The starting design was a 125-residue nanobody modelled against a Pseudonocardiaceae protein annotated as a specialized sigma subunit of DNA-directed RNA polymerase, possibly just one domain of it.

Target sequence: MSYTVDVSRADKVWHVHVVEIDRVTQARTLAEVPEMAIDLIYIMTGESDAALDVEVDLPETAAKHLAEARRLRRVESEARSAAATELREAAVELKRQGLSMRDLGDAIGVSHQRASQLTSGRT

Starting nanobody: QVQLVESGGGSVQAGGSLRLSCAASGTILSDNPVGWFRQAPGKEREGVAALNSFFGSTYYADSVKGRFTVSLDNAKNTVYLQMNSLKPEDTALYYCAASASRNKYGLPAEFYDYWGQGTQVTVSA

Numbering runs sequentially along each chain, without an antibody scheme. All structures were computed, and the verdicts came from predicted interface scores rather than measured affinities.

The nanobody's CDR3 loop lay along a target strand, its Asn103 and Tyr105 making backbone hydrogen bonds with target Val54 and Leu52. Binder Lys104 formed a salt bridge with target Asp53, and binder Phe111 covered target Ser2, Ala51 and Leu52. CDR2 placed Phe54 and Phe55 on neighbouring hydrophobic surface. CDR1 met a target helix, with binder Ile28 on Ser77 and binder Asp31 paired with Arg73.

## Mutant 1: positions 28 and 102

The swaps p.Ile28Pro + p.Arg102Pro were expected to enhance affinity over the start, and this mutant became the current lead. In CDR1, residue 28 shifted from target Ser77 to Arg73 and Arg74. In CDR3, Pro102 still rested on target Arg70 but no longer set a positive charge beside it, which plausibly relieved repulsion. Binder Thr27 gained a backbone hydrogen bond to target Ser77, while Asp31 lost one to Arg70. Neither swap could be credited separately.

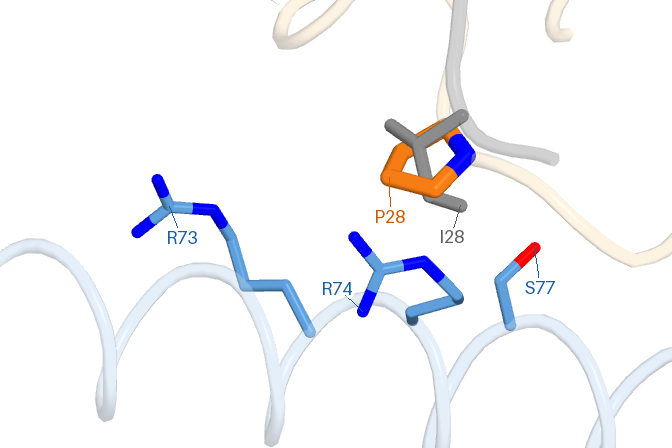
The p.Ile28Pro swap beside target Arg73, Arg74 and Ser77, with the old side chain gray, the new one orange and target residues blue. Only one of the repeated predictions is pictured each time, with dashes for its possible hydrogen bonds; a bond that most other predictions lack is treated as absent in the text.

## Mutant 2: positions 103 and 110

With p.Asn103Leu + p.Glu110Ser, both in CDR3, the design was superior by the score and took over as the current lead. Leu103 gave up asparagine's extra hydrogen bond to target Val54, kept the backbone pairing and added contact with Val56. A hydrophobic side chain seemed suited to these valines. Binder Phe54 also gained target Leu30. Residue 110 made no lasting contact in either form, though an effect of removing its charge could not be excluded.

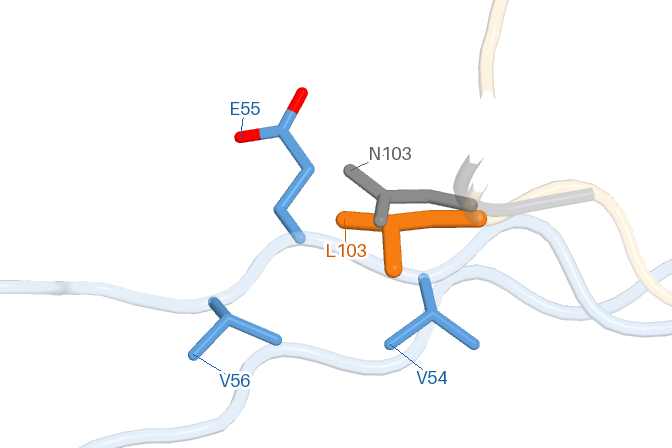
The p.Asn103Leu swap with target Val54, Glu55 and Val56.

## Mutant 3: positions 28 and 103

Combining p.Pro28Phe + p.Leu103Asn was expected to reduce affinity greatly, so mutant 2 stayed. Phe28 spread over target Arg73, Glu76, Ser77 and Arg80. Asn103 recovered its extra hydrogen bond but lost target Val56, and binder Phe54 and Tyr105 left target Leu30 and Ile38, respectively. Poorer hydrophobic packing was a plausible cause.

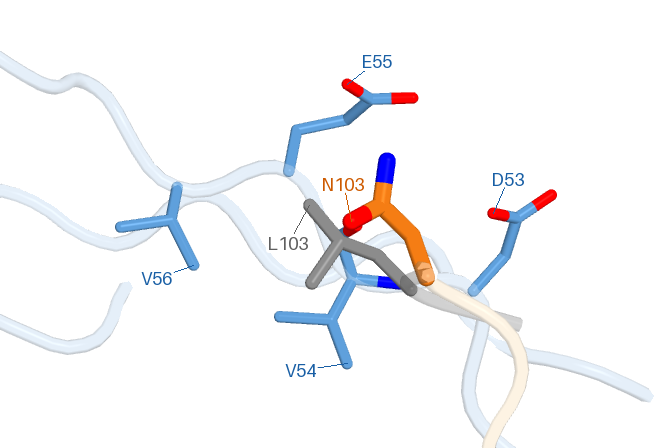
The p.Leu103Asn swap beside target Asp53 through Val56.

## Mutant 4: position 105

The single swap p.Tyr105Val proved superior by the score and was carried forward. Valine kept the backbone hydrogen bond to target Leu52 and the packing against Pro34 and Leu52, but no longer reached Ile38. Lost contacts did not explain the gain. Perhaps a compact, beta-branched residue, which favors extended backbones, suited the strand pairing.

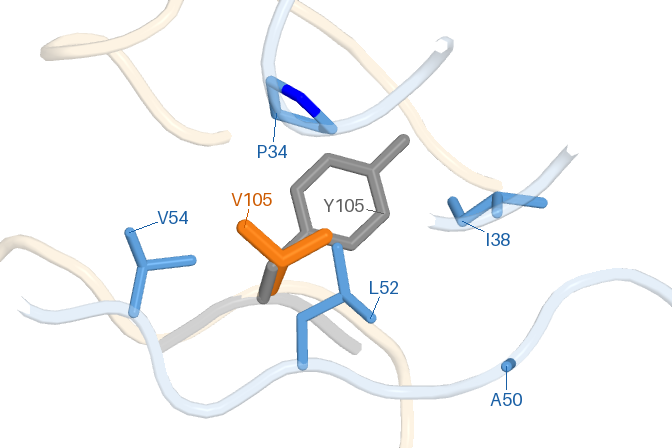
The p.Tyr105Val swap among target Pro34, Ile38, Ala50, Leu52 and Val54.

## Mutant 5: positions 31 and 111

The pair p.Asp31Ser + p.Phe111Leu was inferior by the score and was dropped. Ser31 made a backbone hydrogen bond to target Arg70 but forfeited the salt bridge with Arg73. Leu111 only grazed target Ser2 and Ala51, where the aromatic ring had covered both and Leu52. Either loss could have been responsible.

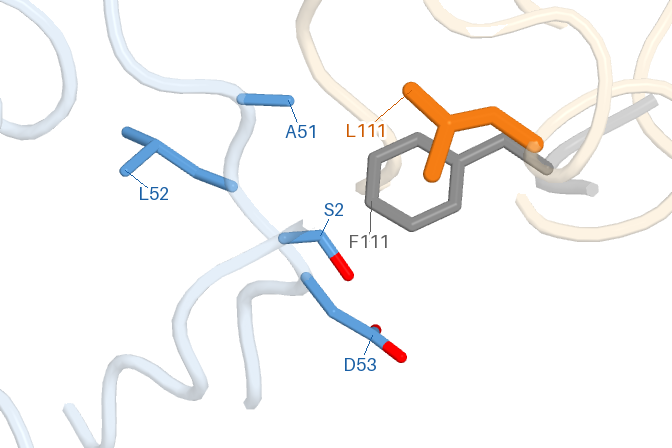
The p.Phe111Leu swap near target Ser2, Ala51, Leu52 and Asp53.

## Mutant 6: positions 27 and 111

Introducing p.Thr27Val + p.Phe111Tyr left predicted affinity essentially unchanged, and mutant 4 remained the current lead. Val27 kept the hydrogen bond to target Ser77, which needed only its backbone. Tyr111 preserved the ring's packing and added a hydrogen bond to target Ser2, while binder Tyr114 gained one to Arg74. Such bonds may gain little when they merely replace bonds to water.

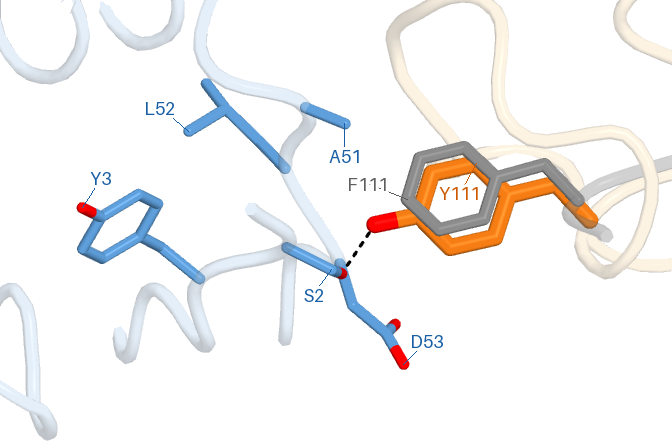
The p.Phe111Tyr swap with target Ser2, Tyr3, Ala51, Leu52 and Asp53.

## Mutant 7: positions 54 and 104

The mutant carrying p.Phe54Trp + p.Lys104Leu was far inferior by the score and was discarded. It could not be placed reliably on the target, so its contacts were unknown. Leucine could not replace the lysine's salt bridge with target Asp53, and tryptophan might have crowded target Leu30, but both explanations were conjecture.

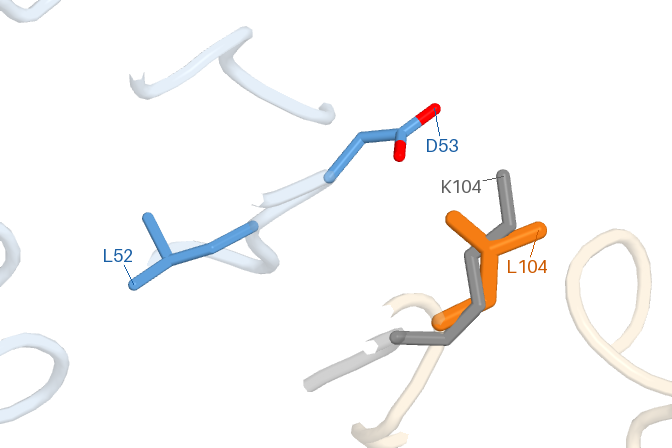
The p.Lys104Leu swap near target Leu52 and Asp53, with the mutant laid onto the earlier design's pose.

## Mutant 8: positions 54 and 103

After p.Phe54Tyr + p.Leu103Met, the design was about level by the score and was not adopted. Met103 reproduced leucine's backbone bond and packing on target Val54 and Val56, suggesting that either hydrophobic side chain could serve. Tyr54 only brushed target Leu30 and Val56, so firm contact with Leu30 appeared dispensable here.

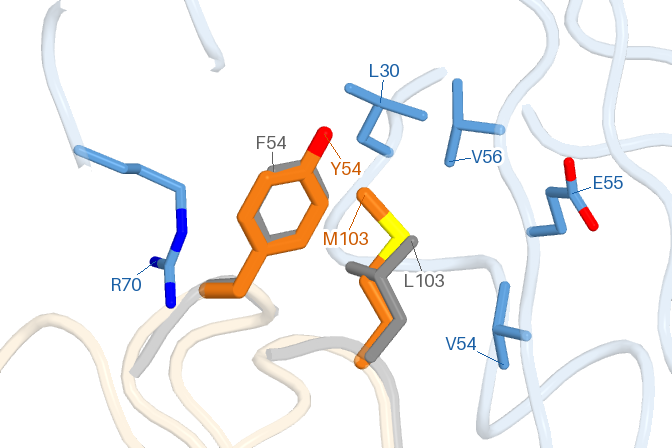
The p.Leu103Met + p.Phe54Tyr swaps with target Leu30, Val54, Glu55, Val56 and Arg70.

## Mutant 9: position 26

No appreciable change in affinity was predicted for p.Gly26Arg, and the current lead held. Glycine had skimmed the target helix, whereas arginine lay against Glu78 and Ser81 and made a backbone hydrogen bond to Ser81. These contacts at the edge of the site apparently added little.

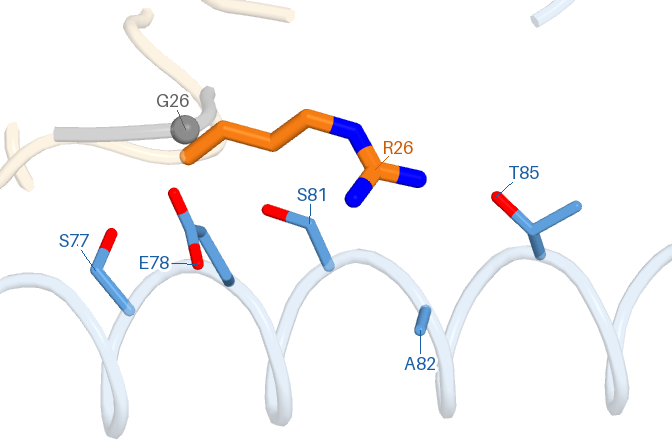
The p.Gly26Arg swap near target Ser77, Glu78, Ser81, Ala82 and Thr85.

## Mutant 10: position 28

The reversion p.Pro28Ile was comparable by the score, and proline was retained. Isoleucine touched target Arg73 and Ser77 instead of Arg73 and Arg74. This hinted that p.Arg102Pro had mattered more in mutant 1, although the background had since changed.

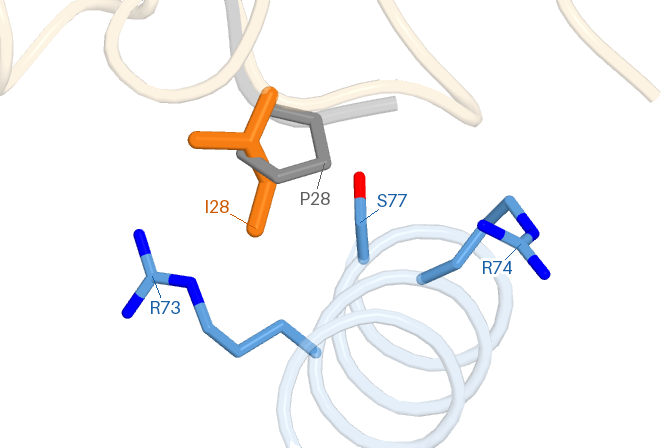
The p.Pro28Ile swap beside target Arg73, Arg74 and Ser77.

## Mutant 11: positions 54 and 59

Two CDR2 swaps, p.Phe54Arg + p.Tyr59Ile, were expected to reduce affinity sharply and were rejected. Arg54 lost the contact with target Leu30 and brought a positive charge near target Arg70. Residue 59 made only glancing contacts before and after. Repulsion was therefore a likely contributor, though it was not isolated.

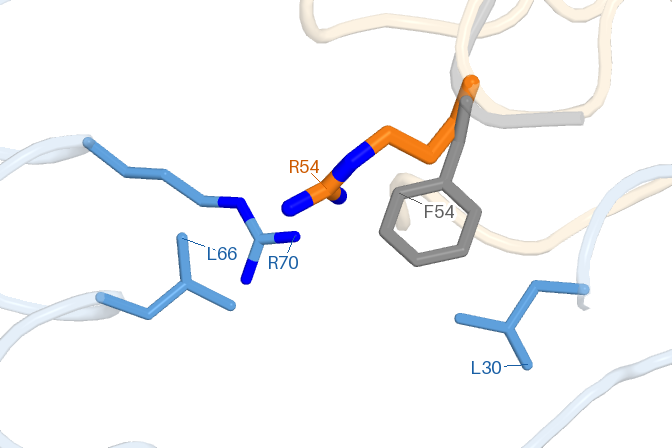
The p.Phe54Arg swap near target Leu30, Leu66 and Arg70.

## Mutant 12: position 28

On its own, p.Pro28Phe left expected affinity much the same and did not displace the current lead. The ring again reached target Arg73, Glu76, Ser77 and Arg80, a broader footprint than proline's. This tolerance pointed to p.Leu103Asn as the likelier source of mutant 3's decline.

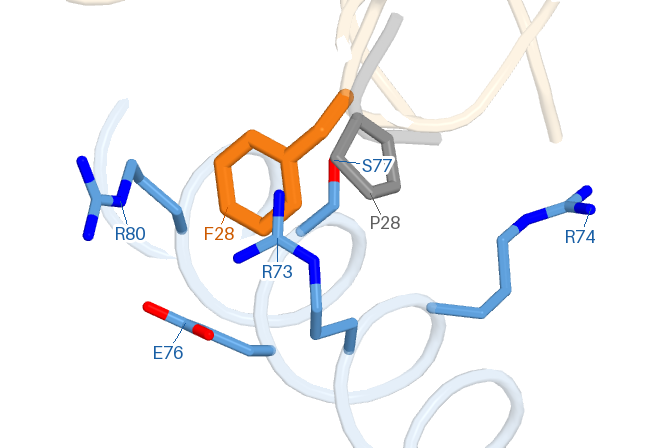
The p.Pro28Phe swap with target Arg73, Arg74, Glu76, Ser77 and Arg80.

## Mutant 13: position 105

The swap p.Val105Met was expected to reduce affinity, so valine stayed. Methionine kept valine's contacts and added target Val54, but binder Phe54 came off target Leu30. As with tyrosine, a larger side chain here may have disturbed the seating of the surrounding loops.

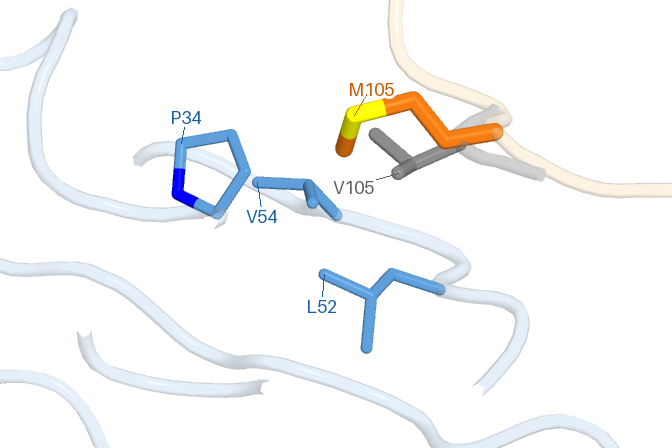
The p.Val105Met swap against target Pro34, Leu52 and Val54.

## Mutant 14: positions 26 and 31

Changing CDR1 by p.Gly26Ser + p.Asp31His gave a design inferior by the score, which was set aside. Neither new residue held a contact. The salt bridge to target Arg73 vanished, and binder Pro28 left Arg73 and Arg74. Together with mutant 5, this suggested that Asp31 helped anchor the loop, although it was never changed alone.

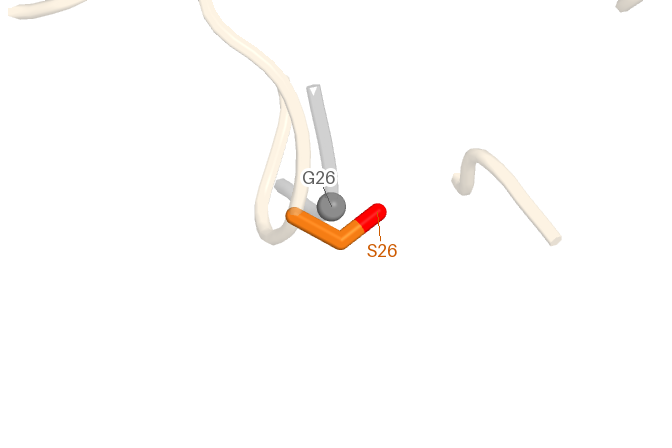
The p.Gly26Ser swap, with the old binder laid onto the new pose and no target residue close enough to draw.

## Mutant 15: positions 55 and 111

A large reduction in affinity was predicted for p.Phe55Leu + p.Phe111Leu, and neither swap was kept. Leu55 retained target Pro34 and Val54, but both it and binder Phe54 lost Leu30. Leu111 again only grazed target Ser2 and Ala51. New contacts from binder Ser57 and Tyr59 apparently did not make up for removing two aromatic rings.

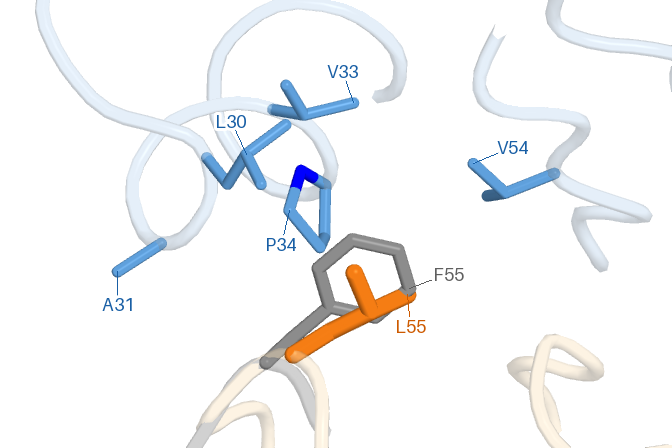
The p.Phe55Leu swap among target Leu30, Ala31, Val33, Pro34 and Val54.

## Mutant 16: position 30

With p.Ser30Thr, predicted affinity hardly moved, and serine was kept. This CDR1 residue had no persistent target contact in either form, so the extra methyl group presumably had little to act on.

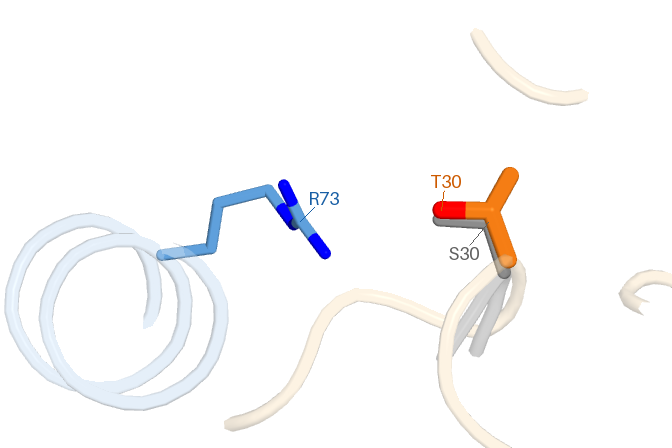
The p.Ser30Thr swap near target Arg73.

## What the predictions favored

The best design overall was mutant 4, carrying p.Ile28Pro + p.Arg102Pro + p.Asn103Leu + p.Tyr105Val + p.Glu110Ser. It was far superior to the start by the score, although its modelled interface was only moderately confident.

Final nanobody: QVQLVESGGGSVQAGGSLRLSCAASGTPLSDNPVGWFRQAPGKEREGVAALNSFFGSTYYADSVKGRFTVSLDNAKNTVYLQMNSLKPEDTALYYCAASASPLKVGLPASFYDYWGQGTQVTVSA

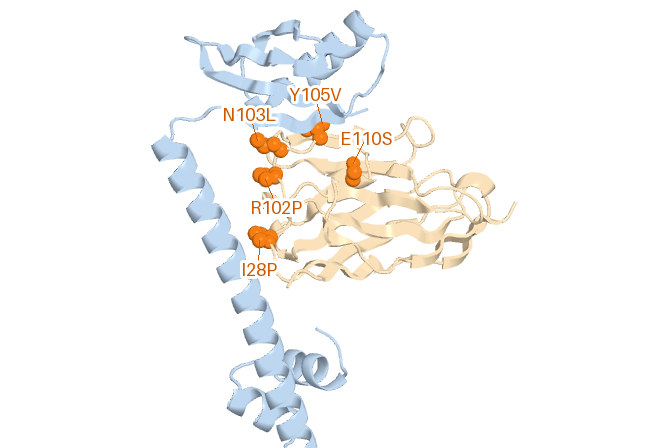
The final complex, with the target pale blue, the binder pale orange and side chains that differ from the start as orange spheres.

The predictions favored a CDR3 paired through its backbone with target Leu52 and Val54, with leucine or methionine at binder position 103 and compact valine at 105. They also favored aromatic rings at binder positions 54, 55 and 111, and opposite charges pairing binder Lys104 with target Asp53 and binder Asp31 with target Arg73, though these preferences rested on paired swaps. Binder positions 26, 27, 28 and 30 tolerated change, and extra contacts there brought no predicted benefit.

The choices to avoid, by these predictions, were positive charge near target Arg70 from binder position 54 or 102, asparagine at 103, larger side chains at 105, and combinations that removed the aromatic rings or either of those salt bridges.